# Substitutions in an antibody Fv against a PRC-barrel domain-containing protein

The target was a PRC-barrel domain-containing protein: MMNISEFQMKDVVDVSNGKKLGSIGDIDINVTNGKIQAIIIGGSGRVLGFFGKEEEILIPWRNIVKIGEDVILVRLS

Starting Fv, numbered sequentially along each chain: VH: QLQLQESGPGLVKPSETLTLTCTVSGGSISSGLKFWVWIRQPPGKGLEWIGHINIPDYTDYNPSLKSRVTVSVDTSKNQFSLKLNSVAATDTALYYCARAARRGGSLSADIWGQGTLVTVSS VL: QSALTQPASVSGSPGQSITISCTGTSSDVGGYEGFSWYQQHPGKAPELMIYKVDTRPSGVSDRFSGSKSGNTASLTISGLQAEDEADYYCSSNLDLTRIVFGGGTKLTVL

Folding the sequences together gives this model.
């Protein structure tokens, strides 16, 4: 059993190049069936350092390769 | 500065397949995790979303066209393409490629190609 | 199935303010996910003027502003100029990525 706060604390890493994308800022859930459709990561870099750029990275659930203790591995290529 | 340029035939016969290619220059199609979009505009009419691809291979299509459309990417050529099967006169339009980004849940196209006219005629 | 409804045309005189409406009807669970506005001059590609309801991209004049009430988005152009004469399209997305455009509004500057 994993709660959302544990899930959001993990770093998201692209397996194709090892690049750290950030952490989960939001999760899209289909409320009809309770399934997660995608995870949403804030962009990189900000003037004030609160968030990345306002651009969001949408990663469909099917592109998650592995959910580890500290890292979520995704395939983006 | 990132730029998009459409290429392909200007004339296609009915029932044939339309293939258009968008060449991305001034940046990599595989960086930044953008949406690579096809939009069309029949002469004198409004804009219609055809479909797009997010890299990786996440695609979404206009339901009215979904049975006939495929969008694909070729990262080695820095290009993405539209394939529209079984064209008819109603597919005559100005075809644009565009780059879109998701911001605050909203998808918006911030970079557009110049458009290429495709006429479907016997 | 959802649609975005815009008036076919609007007009205004130089220096005035005008507003273009964009009304959606949501038939999907998620509804509309923000609103964008595009300007298209004849023979040219569309240009993004407003995204996220009320945000201007860099380089877009502050004479252009956006707002929303319920499922109706509005584009307001203040200090109307001849160069503002163009077609204007609203856009939104349904679900995660399904893009929808309004039918377009022709702005005439008299």
């Amino acid at each position: 059993m994993m709660n959302i706060s544990e899930f959001q604390m993990k770093d998201v890493v692209d397996v194709s190049n090892g690049k750290k994308l950030g952490s989960i800022g939001d999760i899209d859930i289909n409320v009809t069936n309770g399934k997660i459709q995608a995870i949403i990561i804030g962009g990189s870099g900000r003037v004030l350092g609160f968030f990345g750029k306002e651009e969001e990275i949408l990663i469909p659930w099917r592109n998650i390769v592995k959910i580890g203790e500290d890292v979520i591995l995704v395939r983006l290529s | 500065q990132l730029q998009l340029q459409e290429s392909g035939p200007g004339l296609v016969k009915p029932s044939e397949t339309l293939t258009l290619t968008c060449t991305v220059s001034g940046g990599s199609i595989s960086s930044g995790l953008k949406f690579w979009v096809w939009i069309r505009q029949p002469p004198g009419k409004g804009l219609e979303w055809i479909g797009h691809i997010n890299i990786p291979d996440y695609t979404d299509y206009n339901p009215s066209l979904k049975s006939r459309v495929t969008v694909s990417v070729d990262t080695s050529k820095n290009q993405f393409s539209l394939k529209l099967n079984s064209v008819a006169a109603t597919d005559t339009a100005l075809y644009y490629c565009a780059r879109a980004a998701r911001r605050g849940g909203s998808l918006s196209a911030d970079i557009w190609g110049q458009g290429t006219l495709v006429t479907v005629s016997s | 199935q959802s649609a975005l409804t815009q008036p076919a045309s609007v007009s205004g005189s130089p220096g005035q303010s005008i507003t273009i409406s964009c009304t959606g009807t949501s038939s999907d669970v998620g509804g509309y996910e923000g609103f964008s506005w595009y300007q298209q001059h004849p023979g040219k590609a569309p240009e993004l003027m407003i995204y996220k309801v009320d945000t201007r991209p860099s380089g877009v004049s502050d004479r252009f502003s956006g707002s929303k009430s319920g499922n109706t988005a509005s584009l307001t152009i203040s200090g109307l100029q001849a160069e503002d004469e163009a077609d204007y399209y609203c856009s939104s997305n349904l679900d995660l990525t399904r893009i929808v455009f309004g039918g377009g509004t022709k702005l005439t500057v008299l």

Every structure and binding effect here was computed, not measured.

## Design 1: heavy L33→I

Heavy L33→I left predicted affinity about level, so the starting Fv remained the working design. Leucine had rested against target I57 and L76, whereas isoleucine reached only I57. Heavy R102 also lost its contact with target L58, at no evident cost.

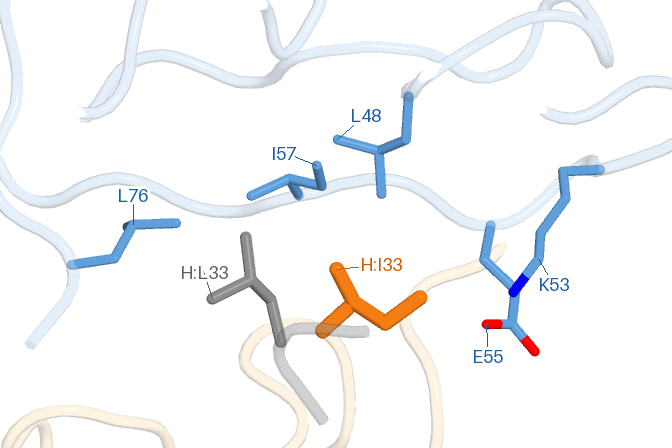
Heavy L33→I, with the old side chain gray, the new one orange, and target residues including I57 and L76 blue. Dashes in these pictures mark polar contacts in a single prediction; the text follows the consensus of the predictions, so the two can differ.

## Design 2: heavy Y58→R

Predicted affinity fell with heavy Y58→R. The tyrosine had lain against target L58 and P60, a nonpolar patch that probably suited a ring better than a charge. The arginine variant could not be placed reliably.

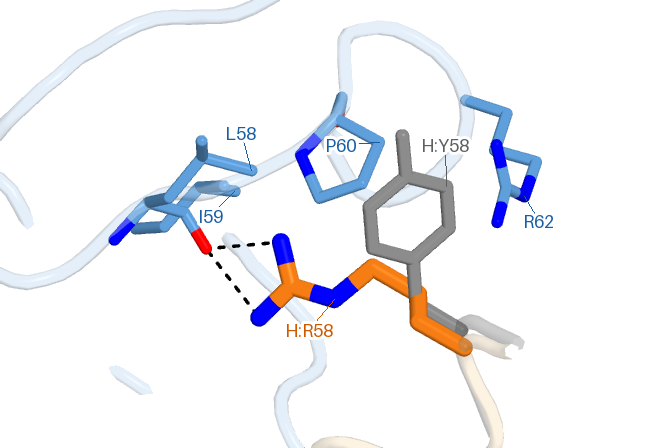
Heavy Y58→R beside target L58, P60 and R62.

## Design 3: heavy R103→V

Heavy R103→V made little difference to predicted affinity and was not kept. Valine gave up arginine's salt bridge to target E55 but packed against F51, E54 and E55. Heavy A101 and D110 also reached target F51, and D110 met target F50. The added packing may have offset the lost charge pair.

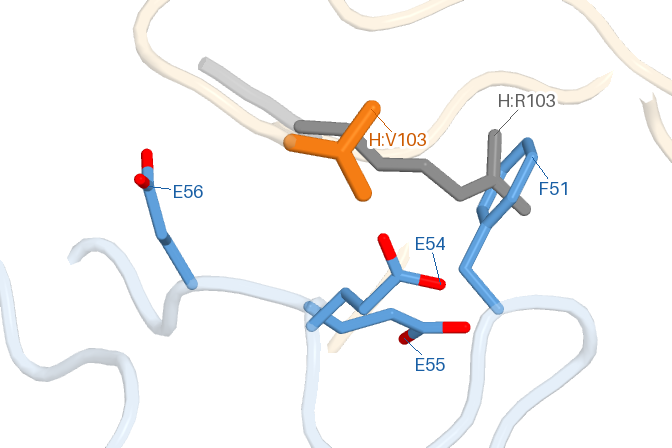
Heavy R103→V among target F51, E54, E55 and E56.

## Design 4: heavy R102→S

The heavy R102→S design was expected to be a weaker binder. Arginine had formed salt bridges to target D28 and E56, packed against E56 and L58, and shared a backbone hydrogen bond with E56. The new pose was uncertain, but a short, neutral serine could not supply those salt bridges.

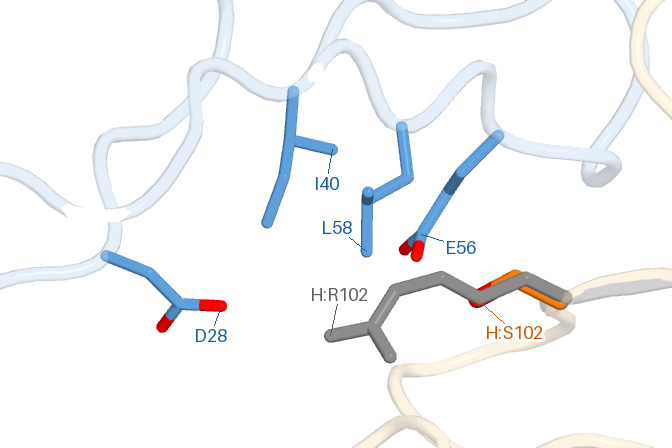
Heavy R102→S overlaid on the earlier pose, with target D28, E56 and L58.

## Design 5: heavy R102→N

With heavy R102→N, predicted affinity fell, and no dependable model of the complex emerged. Asparagine can form hydrogen bonds, but polarity apparently did not replace arginine's reach and charge between target D28 and E56.

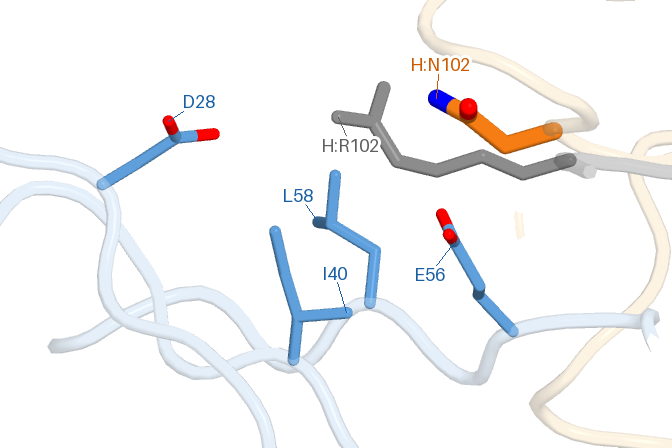
Heavy R102→N overlaid on the earlier pose, near target D28, E56 and L58.

## Design 6: heavy R103→N

Heavy R103→N lowered predicted affinity and left the new contacts unresolved. Losing the salt bridge to target E55 was an incomplete explanation, since valine had lost it too. Asparagine perhaps offered neither the charge nor compensating nonpolar packing.

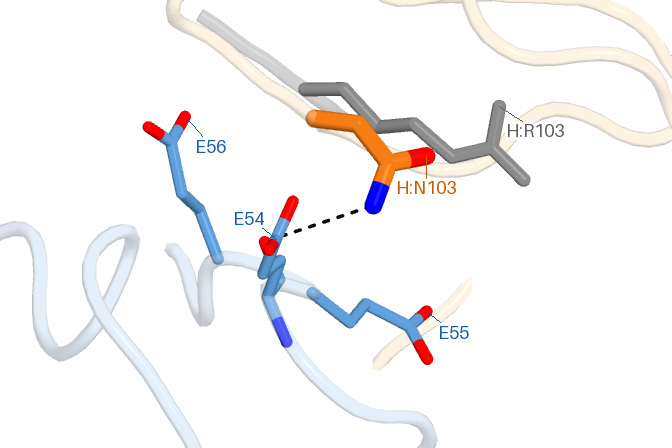
Heavy R103→N beside target E54, E55 and E56.

## Design 7: heavy G104→R

A weaker binder was expected from heavy G104→R. Glycine had only grazed target E54 and E56. Arginine could in principle pair with these acids, but the model gave no trustworthy placement. The loop may have needed glycine's small size or backbone freedom.

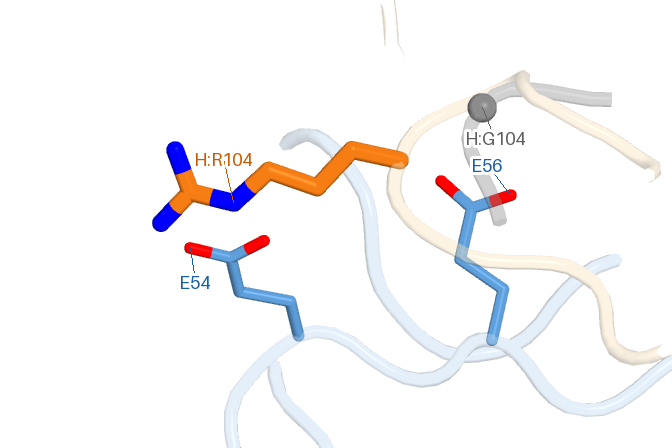
Heavy G104→R near target E54 and E56.

## Design 8: light T97→Y

Predicted affinity dropped after light T97→Y. This CDR-L3 threonine had made only marginal contact with target L58, and the variant's binding geometry was uncertain. The contacts did not explain the loss.

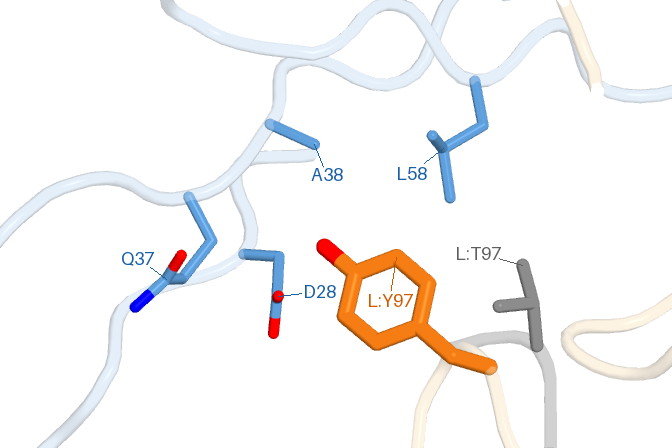
Light T97→Y with target D28, Q37, A38 and L58.

## Design 9: heavy R102→A

Heavy R102→A was expected to give a weaker binder, and its pose was unreliable. A methyl group could not bridge target D28 and E56. Together with serine and asparagine, this suggested that the site depended on a long, positive side chain.

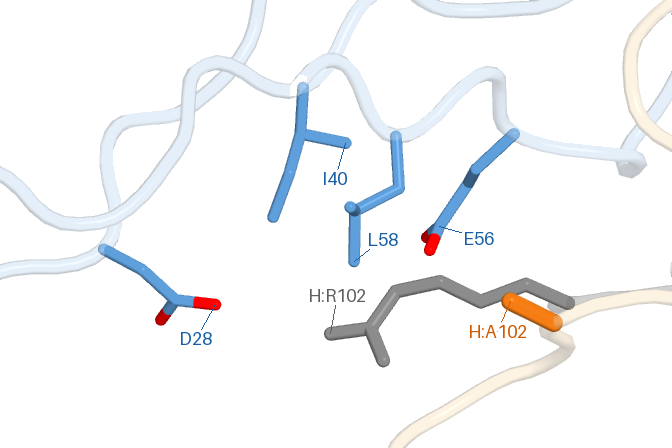
Heavy R102→A overlaid on the earlier pose, beside target D28, E56 and L58.

## Design 10: light K52→T

Light K52→T held predicted affinity roughly steady and was not adopted. The salt bridge to target E54 disappeared, and threonine merely brushed target G52 and K53 in a shifted pose. Light D54 gained a salt bridge to target K53, heavy G104 a backbone hydrogen bond to target G52, and heavy F35 packing against target L58. These perhaps balanced the losses, which included heavy L33 on target L76 and heavy R102 on target L58.

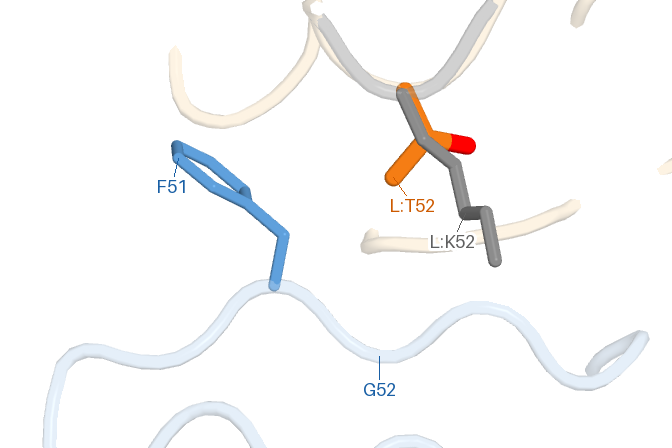
Light K52→T near target F51 and G52, with the old binder overlaid on the new pose.

## Design 11: light L96→Q

Predicted affinity was essentially unchanged by light L96→Q, and the starting Fv was still the working design. Leucine had touched target D28 and L58, while glutamine kept only D28. This position's contact with L58 seemed dispensable.

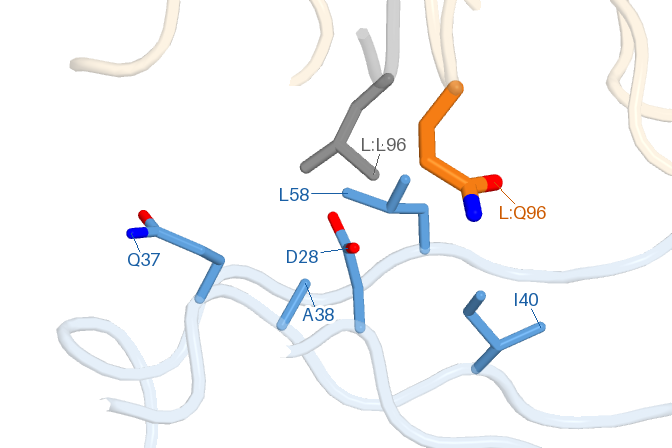
Light L96→Q beside target D28, A38 and L58.

## Design 12: heavy G32→I

Predicted affinity rose with heavy G32→I, which entered the working design. Glycine had made no consistent contact, whereas isoleucine settled against target I57 and L76. Neighbouring heavy L33 left target L76 and picked up E55. Extra cover for the hydrophobic patch probably accounted for the gain.

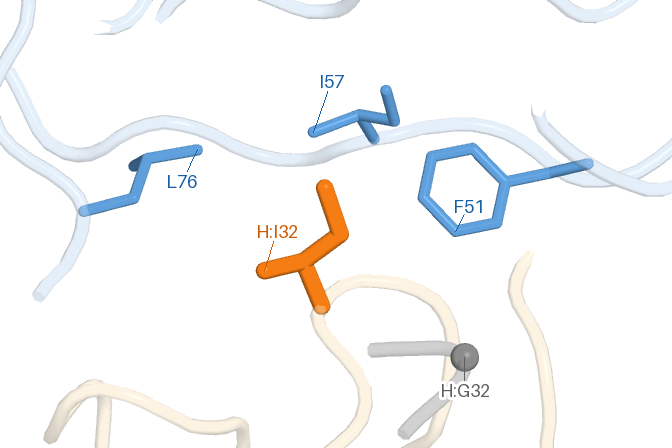
Heavy G32→I with target F51, I57 and L76, the old binder overlaid on the new pose.

## Design 13: heavy R103→N in the I32 background

In this background, heavy R103→N made predicted affinity fall sharply. Arginine in the working design formed salt bridges to both target E54 and E55, which may explain why removing it cost more than before. The asparagine variant could not be positioned with confidence.

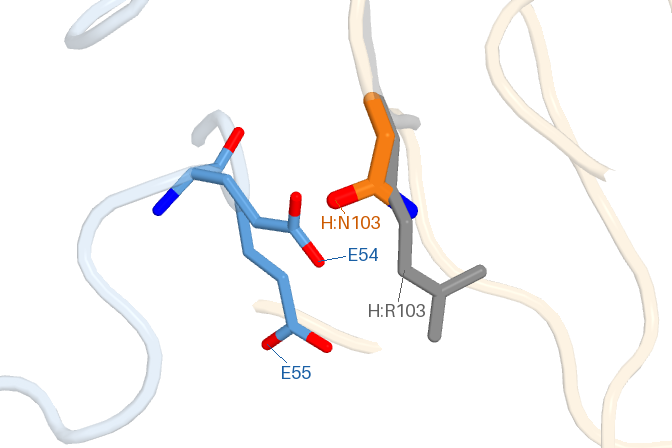
Heavy R103→N next to target E54 and E55.

## Design 14: light K52→A

The light K52→A design was expected to bind about as well as the working design and was set aside. Alanine touched target K53, while target E54 lost its salt bridges to light K52 and heavy R103 and its hydrogen bond to light Y51. As with threonine, a new salt bridge from light D54 to target K53 may have compensated.

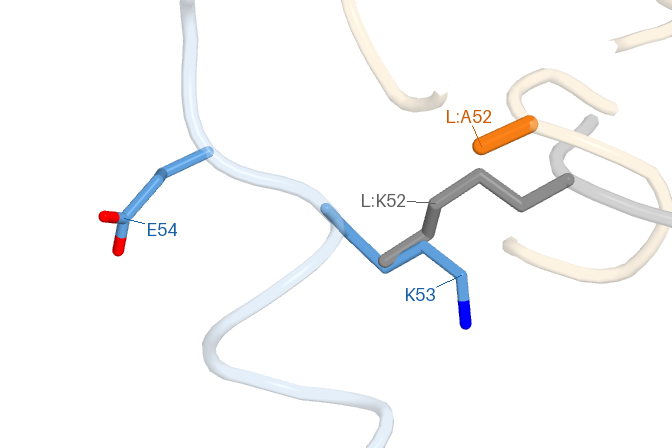
Light K52→A beside target K53 and E54.

## Design 15: heavy L33→Y

Heavy L33→Y was expected to make a stronger binder and joined heavy I32 in the working design. Leucine had contacted target F51, E55 and I57. Tyrosine kept the latter two and exchanged F51 for K53. A ring with a polar tip plausibly suited this partly charged surface better than leucine or isoleucine.

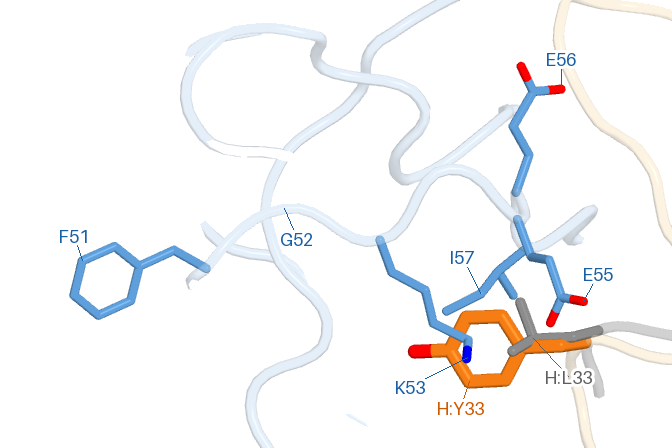
Heavy L33→Y among target F51, K53, E55 and I57.

## Design 16: heavy N54→L

Predicted affinity rose greatly with heavy N54→L, and the substitution was carried forward. Asparagine had scarcely reached target L58, but leucine packed against both L58 and P60, matching their nonpolar character.

The pose also shifted. Heavy Y33 left target K53, formed hydrogen bonds to target D14 and N17, and met L21, while heavy I32 lost target I57 and L76. The gain probably reflected both the leucine's packing and the tyrosine's new seat.

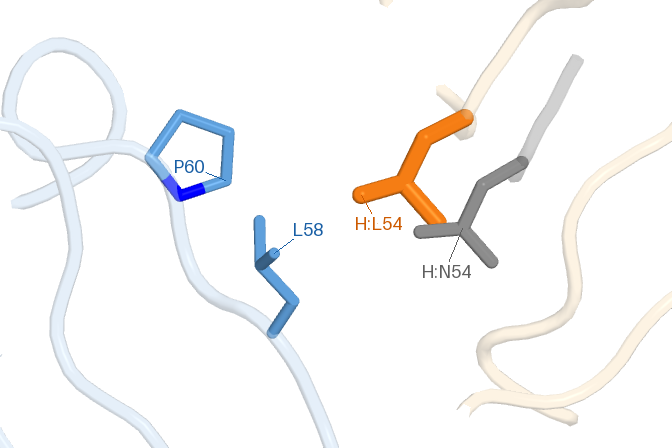
Heavy N54→L with target L58 and P60.

## Design 17: heavy G105→N

A much weaker binder was expected with heavy G105→N. Glycine's backbone hydrogen bond to target E56 was lost, and asparagine made only glancing contact with target D26. Adding a side chain likely disturbed the close approach of this part of CDR-H3.

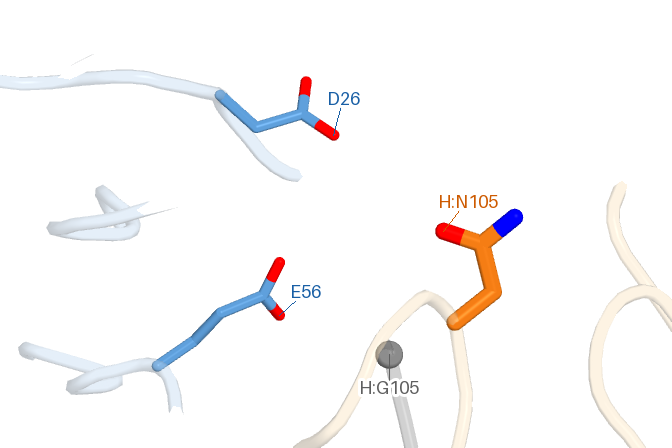
Heavy G105→N near target D26 and E56.

## Design 18: heavy Y33→F

Heavy Y33→F caused a steep fall in predicted affinity. Tyrosine had formed hydrogen bonds to target D14 and N17 while packing against D14, L21, F51, I57 and L76. Phenylalanine, lacking the hydroxyl, sat against target K53, E55 and I57, as tyrosine had before the shift. Heavy I32 regained target I57 and L76, and heavy G104 gained a backbone hydrogen bond to target E56, but heavy L54 lost target P60. The hydroxyl therefore appeared to anchor the shifted pose.

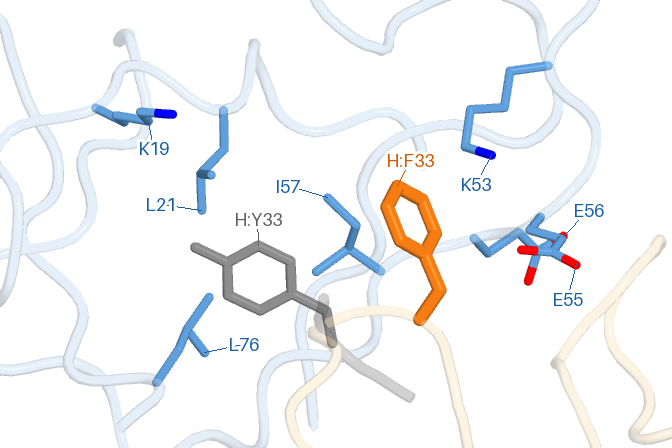
Heavy Y33→F among target L21, K53, E55, I57 and L76.

## The final design and what the predictions favored

Design 16 ranked best overall. Carrying heavy G32→I, L33→Y and N54→L, it had a confidently modelled interface and was expected to be a far stronger binder than the starting Fv.

Final sequence: VH: QLQLQESGPGLVKPSETLTLTCTVSGGSISSIYKFWVWIRQPPGKGLEWIGHILIPDYTDYNPSLKSRVTVSVDTSKNQFSLKLNSVAATDTALYYCARAARRGGSLSADIWGQGTLVTVSS VL: QSALTQPASVSGSPGQSITISCTGTSSDVGGYEGFSWYQQHPGKAPELMIYKVDTRPSGVSDRFSGSKSGNTASLTISGLQAEDEADYYCSSNLDLTRIVFGGGTKLTVL

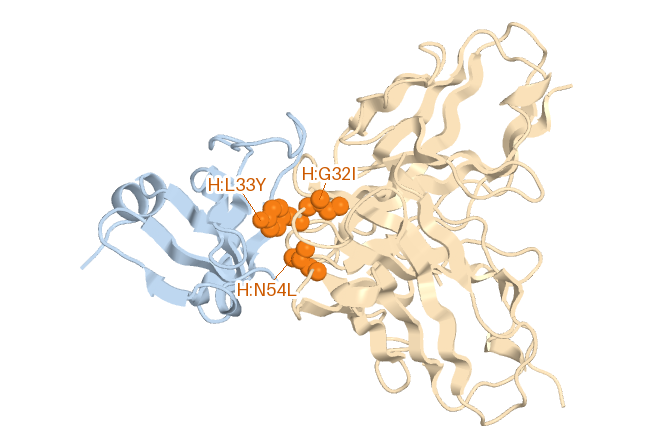
The final complex, with the target pale blue, the binder pale orange, and the side chains that differ from the start as orange spheres.

The predictions favored nonpolar cover for target L58 and P60, supplied by leucine at heavy 54 and the tyrosine ring at heavy 58. At heavy 33 they favored tyrosine, which combined hydrophobic packing with hydrogen bonds to target D14 and N17. Isoleucine at heavy 32 helped in the earlier pose, but its value after the shift was not tested.

Along the acidic stretch from target E54 to E56, the models preferred arginine at heavy 102 and glycine at heavy 104 and 105. Heavy 103 was served by arginine, although valine was tolerated in the starting background. Light 52 and 96 accepted the substitutions tried without clear gain or loss.

The predictions argued against short, neutral residues at heavy 102, asparagine at heavy 103, arginine at heavy 58 and tyrosine at light 97. They also disfavored adding side chains at heavy 104 or 105, and removing the hydroxyl of heavy Y33 once heavy L54 was in place.